# Fitting a minibinder to dethiobiotin synthetase

This site on a cyanobacterial dethiobiotin synthetase poses a problem of mixed chemistry. Leucines, prolines and a tryptophan offer greasy surface, but they lie among charged side chains and exposed backbone. A binder has to cover the former without leaving the latter short of polar partners.

The target sequence is: MDYPTAYRFLTQQGQADPQDGEALLVRLSRGQPPIPGQITTVLLALKVVYEGLRGAPTLERDLANALYTLARDSRHWFEQGHRQGVDWPPLLGDDLRRISEAVGYIFADRWENIKAPL

The starting design, a helical minibinder of 87 residues, is: SKKLEKEIEELVEEFFSLYGAIVVNLDEEKHADIKEKLEKLQAEFEDLILDIDLSYEEIVKEAKKLVKKMEKLLEEFEEELEEEEEN

Backbone model:
Amino acid sequence: MDYPTAYRFLTQQGQADPQDGEALLVRLSRGQPPIPGQITTVLLALKVVYEGLRGAPTLERDLANALYTLARDSRHWFEQGHRQGVDWPPLLGDDLRRISEAVGYIFADRWENIKAPL
Amino acid sequence: SKKLEKEIEELVEEFFSLYGAIVVNLDEEKHADIKEKLEKLQAEFEDLILDIDLSYEEIVKEAKKLVKKMEKLLEEFEEELEEEEEN
């Protein structure tokens, strides 16, 4: 995955178009688990974007909006589903924390390797 | 390199194809040992993909090992399912 591909993928995921029922945020909003590999693909795209933006003093508003939306809304839907009794996959909470941490690393221009809490 | 990037994407797809093949028949109570192994492998794969200190060559090498471990886990699970059907 190259930077332009990762950029388009993340901006599309951040749009969360209700017509795209397979988008991560749309699935979470409906109490549905991610598609297998969906979280890992998001994480890979975040890493590629970090690498492409290293040392840059700014980032584009469309990307910033997508990153913010992914971090905030994924947590929001996860917590809402939990309150409503949705049976989330055991690792989903940690995966969403990894997304949020990666977004923070992109904004800070400083990546630290994200480890599963085992 | 562009070749290594494509190979990483293919390894992600392969890993999660094997993941899906296990999950489709997984009963979390009956197959708790398989579930635990699966979750550990998923976490290791995600940690690998996110590691900024590894070269793409090193990521490919280690990802291939994890895919092989997934293949063995699927074989183990398939044997367990066959034993359950015989009873």
């Amino acid at each position: 995955m190259d930077y332009p591909t990762a950029y388009r993928f993340l901006t599309q995921q951040g749009q969360a178009d209700p017509q795209d029922g397979e988008a991560l945020l749309v699935r979470l909003s409906r109490g549905q688990p991610p598609i297998p590999g969906q979280i890992t693909t998001v994480l890979l795209a975040l890493k590629v974007v970090y690498e492409g933006l290293r040392g840059a003093p700014t980032l584009e508003r469309d990307l910033a909006n997508a990153l913010y939306t992914l971090a905030r809304d994924s947590r929001h839907w996860f917590e809402q589903g939990h309150r409503q009794g949705v049976d989330w996959p055991p690792l989903l909470g940690d995966d969403l924390r990894r997304i949020s941490e990666a977004v923070g690393y992109i904004f800070a221009d400083r990546w630290e390797n994200i480890k599963a809490p085992l | 390199s562009k070749k290594l990037e494509k190979e990483i994407e293919e390894l992600v797809e392969e890993f999660f194809s094997l993941y899906g093949a296990i999950v489709v028949n997984l009963d979390e109570e009956k197959h708790a040992d398989i579930k635990e192994k699966l979750e550990k492998l998923q976490a290791e794969f995600e940690d690998l993909i996110l590691d900024i200190d590894l070269s793409y060559e090193e990521i490919v090498k280690e990802a291939k090992k994890l895919v092989k471990k997934m293949e063995k886990l699927l074989e183990e699970f398939e044997e367990e399912l066959e034993e359950e059907e015989e009873n």

All structures and binding effects here are predicted by computation, and none is measured. Each mutant is compared with the template, meaning the best design up to that point.

## 1. What does a large ring do at position 43?

A43->F leaves the modelled interaction about the same. The alanine, in the binder's second helix, only grazes target R98, while phenylalanine lies against both R98 and A116. The added contact brings no clear benefit, and the template keeps alanine.

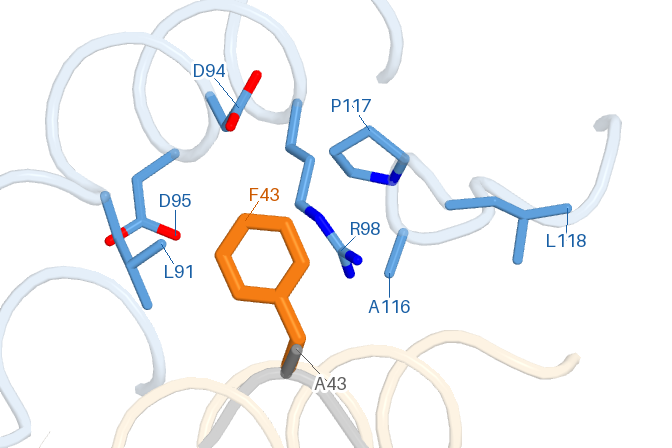
A43->F near target R98 and A116, with the old side chain in gray, the new one in orange and target residues in blue. Each close-up shows one of several predicted models, with close polar atoms joined by dashes; the description keeps to bonds found in a majority of the models.

## 2. Can methionine stand in for F16?

With F16->M, the modelled interaction gets much weaker. In the binder's first helix, F16 covers target P36, G37 and T40, whereas methionine reaches only G37. Proline and glycine offer a shallow surface that probably suits a flat ring better than a flexible chain.

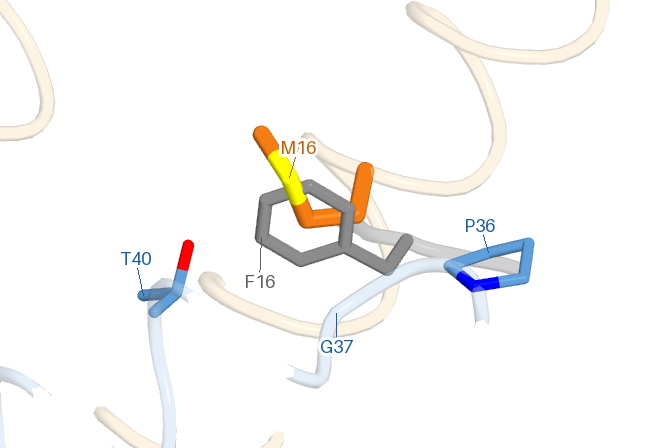
F16->M beside target P36, G37 and T40.

## 3. What happens with valine at 46 and arginine at 59?

E46->V/I59->R comes out behind in the prediction. Binder E46 hydrogen-bonds to target T40 and forms a salt bridge with R98; valine merely touches R98. In the third helix, arginine puts a positive charge near target K47, which isoleucine hardly contacted. The backbones of binder I49 and D51 also lose their bonds to K47. Either replacement could be responsible.

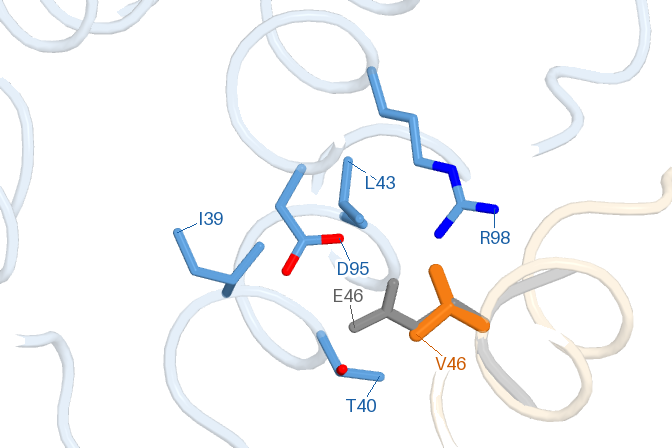
E46->V among target T40, L43, D95 and R98.

## 4. How does leucine fare at position 16?

F16->L falls far behind in the prediction, and the binder can no longer be placed reliably on the target. Leucine, like methionine, is hydrophobic, so greasiness alone seems insufficient. The patch at target P36, G37 and T40 appears to need the ring's breadth.

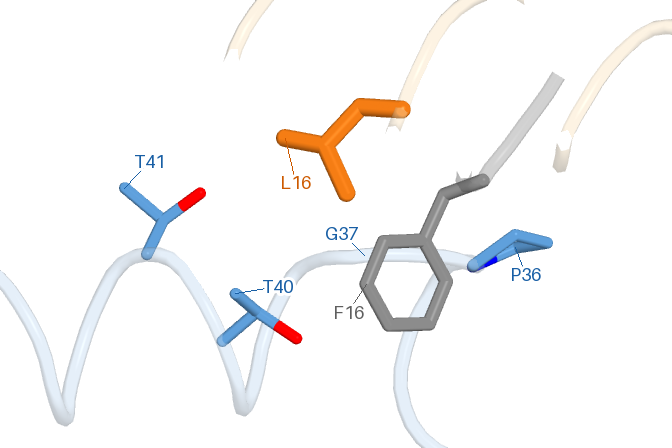
F16->L with target P36, G37, T40 and T41.

## 5. What about lysine at 39 and glycine at 50?

The modelled interaction gets far weaker with E39->K/L50->G, and no dependable binding arrangement emerges. In the template's second helix, E39 touches target P90 and L91, and L50 nestles against target L43 and W111. Glycine removes that hydrophobic side chain and may loosen the helix, but the charge reversal at 39 could also contribute.

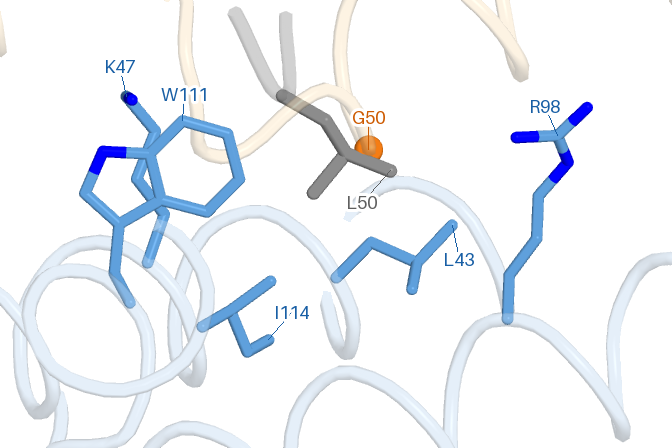
L50->G near target L43, K47 and W111.

## 6. How does tyrosine sit at position 12?

V12->Y comes out far behind, with no trustworthy predicted position for the binder. The valine, one helical turn from binder F16, just brushes target T40. A rigid tyrosine may be too bulky for that gap, though this is an inference from the template's geometry.

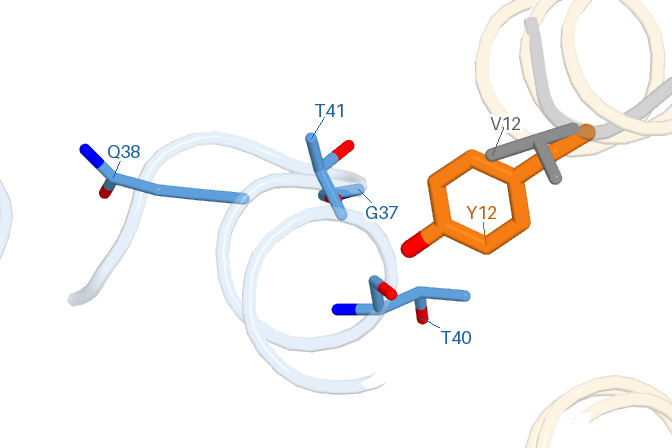
V12->Y laid onto the template's pose, near target G37, T40 and T41.

## 7. What do glutamine at 12 and methionine at 50 change?

V12->Q/L50->M draws level in the prediction. Glutamine rests against target T40 and hydrogen-bonds to T41, while methionine preserves leucine's contacts with target L43 and W111, as another sizeable hydrophobic residue might. Elsewhere, contacts come and go, with binder Y19 leaving target P36. The pair is tolerated but not carried forward.

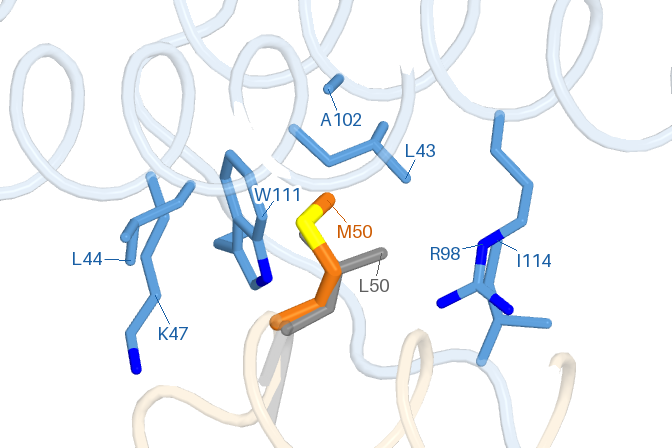
L50->M among target L43, L44, K47 and W111.

## 8. What does arginine do at position 39?

With E39->R, the modelled interaction gets much stronger. The glutamate lay against target P90 and L91; arginine instead reaches L118, the target's last residue. In the first helix, binder E5 gains a backbone-to-backbone hydrogen bond with target M1 and a contact with D2, although binder D47 loses its salt bridge to target R98.

Swapping a negative charge for a positive one may suit the target's nearby acidic groups, but arginine makes no salt bridge, and the contacts only partly explain the gain. This mutant becomes the template.

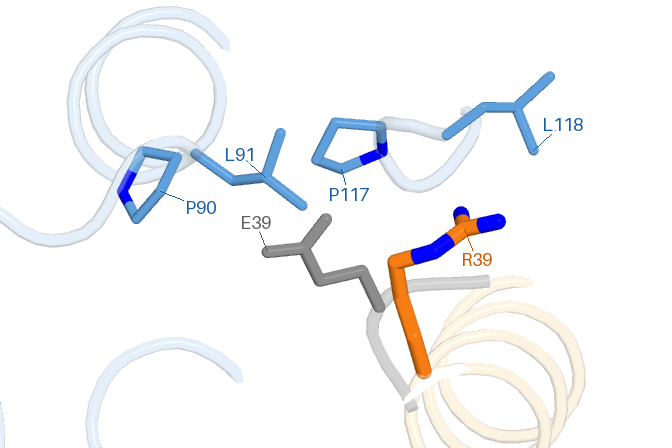
E39->R with target P90, L91, P117 and L118.

## 9. How do phenylalanine at 43 and valine at 49 combine?

A43->F/I49->V lands well behind the new template in the prediction. Where alanine skimmed target A116 and P117, the ring presses against both, plus L91 and D94. The shorter valine loses isoleucine's contact with target T40 but keeps the backbone bond to K47. Binder E5 lets go of target M1 and D2, suggesting a shift that neither replacement can yet be blamed for.

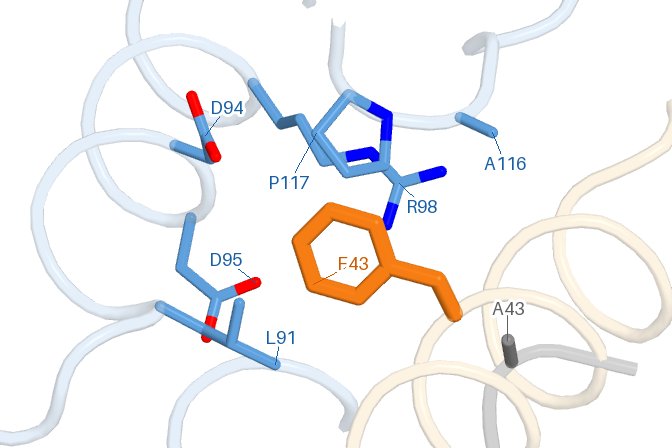
A43->F among target L91, D94, A116 and P117.

## 10. What does one more carbon do at position 12?

V12->I makes the modelled interaction weaker. Valine lightly touches target T40, T41 and L44, while isoleucine settles on T40. Binder E5 again loses target M1 and D2, and binder E28 comes near the like-charged target D87. Perhaps the stiff, branched side chain nudges the helix where flexible glutamine could adapt.

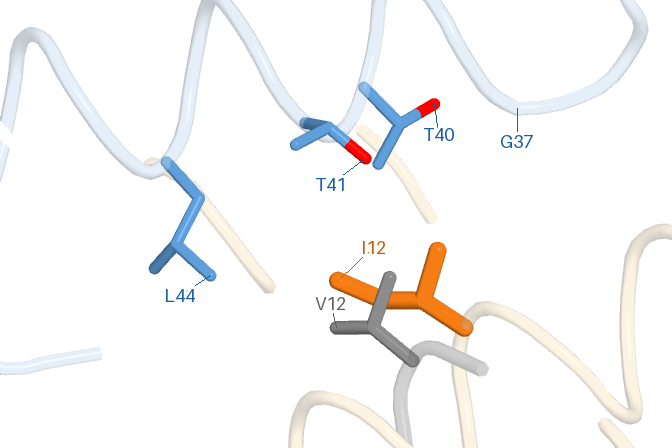
V12->I beside target T40, T41 and L44.

## 11. What follows from tryptophan at 6 and glutamate at 50?

K6->W/L50->E trails by a wide margin, and the prediction finds no convincing way to seat the binder. K6, in the first helix, had only a glancing contact with target M1, while L50 lay against target L43. Burying a charge beside that leucine would be costly, though the bulky tryptophan cannot be ruled out.

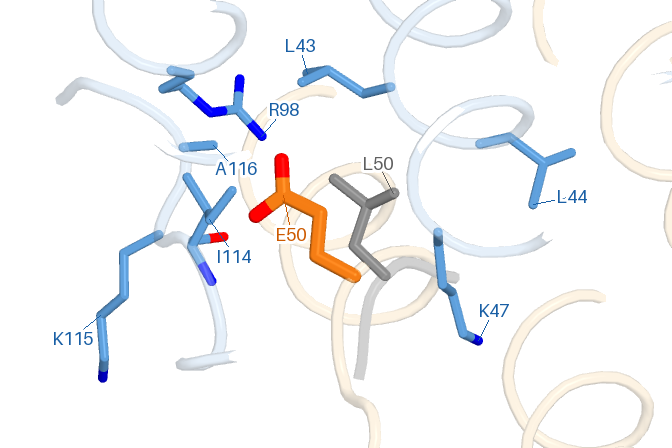
L50->E laid onto the template's pose, near target L43, L44 and K47.

## 12. What if methionine at 27 accompanies phenylalanine at 43?

For D27->M/A43->F, the modelled interaction is much weaker. Position 27, in a binder loop, has no lasting target contact with either side chain. The ring at 43 meets target D94, R98 and P117, and binder E5 loses M1 and D2. Suspicion falls on the ring, although a loop replacement could act indirectly.

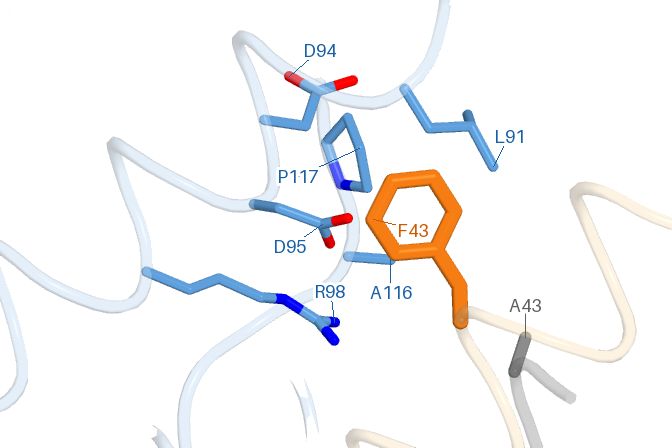
A43->F near target D94, R98 and P117.

## 13. What does phenylalanine at 43 do alone in this template?

A43->F comes out far behind in the prediction. The ring contacts target D94, R98, A116 and P117. Binder D47 regains its salt bridge with R98 but loses its bond to the A116 backbone, and binder E5 loses target M1 and D2.

The same replacement was neutral before E39->R. Its effect therefore depends on context, possibly because the ring disturbs the seating that arginine favors.

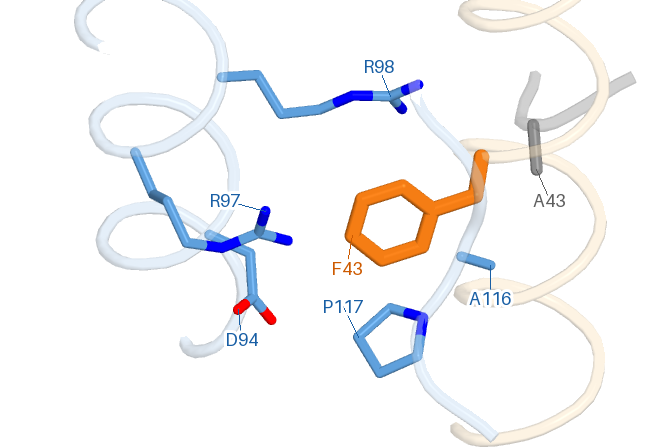
A43->F with target D94, R98, A116 and P117.

## 14. How do the replacements at 12 and 43 behave together?

V12->I/A43->F weakens the modelled interaction, though less than A43->F alone. Isoleucine leans on target T40, and the ring on L91, D94, A116 and P117. Binder Q42 gains a hydrogen bond to target D95, but binder E46 loses its bond to T40 and E5 loses M1 and D2. The penalties do not simply add, and the contacts leave the reason unclear.

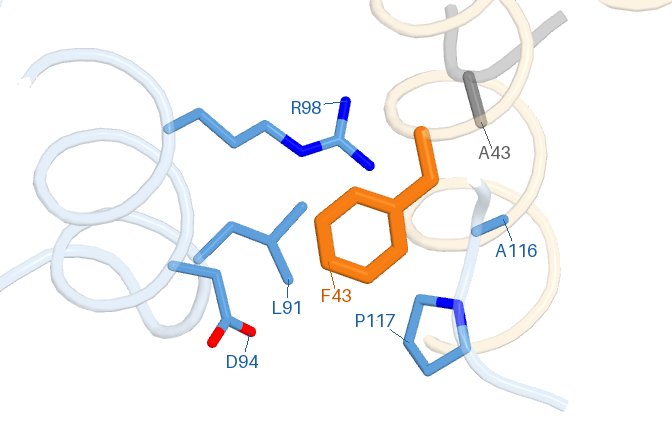
A43->F beside target L91, D94, A116 and P117.

## 15. What about glycine at 9 and valine at 49?

E9->G/I49->V comes out ahead in the prediction. Glycine, like the glutamate before it, scarcely reaches target M1. Valine gives up contact with target T40 and retains the backbone bond to K47. Meanwhile, binder L50 gains target L44, and binder I52 gains target Y50 and E51.

Smaller side chains may let these neighbors settle closer. Neither replacement is tested alone, so both share the credit and enter the template.

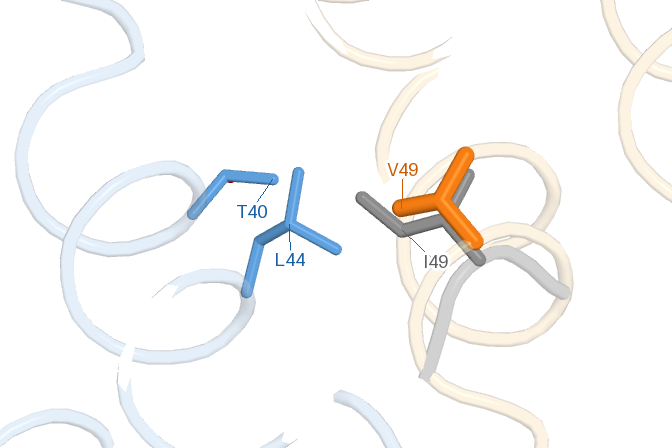
I49->V near target T40 and L44.

## 16. What does glycine do at position 46?

With E46->G, the modelled interaction gets far weaker. Glutamate's hydrogen bond to target T40 and salt bridge with R98 vanish, and glycine makes no consistent contact. Binder I8 also loses target L44. Together with the earlier valine mutant, this suggests that the carboxylate matters, although glycine may also destabilize the helix. E46 stays.

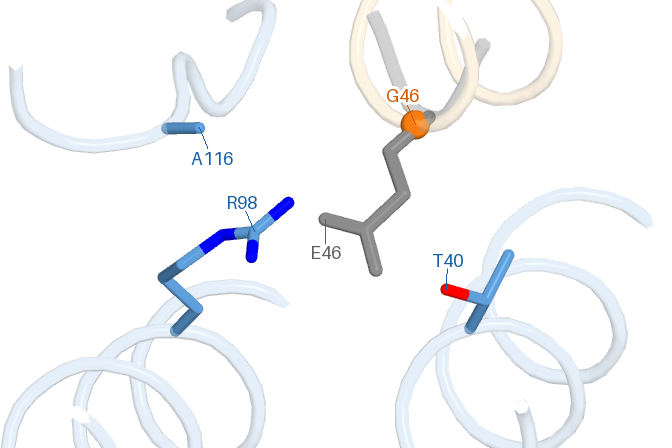
E46->G with target T40, R98 and A116.

## What this target wants

The best design is mutant 15, which carries E9->G/E39->R/I49->V. It comes out far ahead of the start in the prediction, with a confidently modelled interface.

Its sequence is: SKKLEKEIGELVEEFFSLYGAIVVNLDEEKHADIKEKLRKLQAEFEDLVLDIDLSYEEIVKEAKKLVKKMEKLLEEFEEELEEEEEN

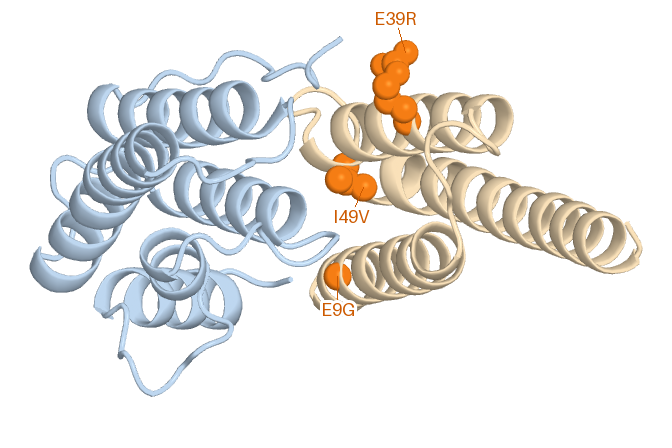
The final complex, with the target in pale blue, the binder in pale orange and side chains that differ from the start as orange spheres.

The predictions favor an aromatic ring at binder position 16 over target P36, G37 and T40, and glutamate at 46 linking target T40 and R98. At 50 they point to a sizeable hydrophobic residue beside target L43 and L44, though every replacement there came with a partner. Arginine is favored at 39, even though its contact with target L118 is not prominent in the final model. Glycine at 9 and valine at 49 are favored as a pair.

The rest of the modelled interface rests on positions never varied. Binder E5 holds target M1 and D2, I8 meets L44, and Y19 meets P36. Binder D47 bonds to the target's A116 backbone, D51 and I52 engage target K47 and N113, I52 also covers W111, and Y56 bonds to target E51.

The predictions argue against leucine or methionine at 16, stripping the carboxylate from 46, tyrosine or isoleucine at 12, and phenylalanine at 43 once R39 is present. On this surface, added local contact often comes at the expense of contacts far along the binder.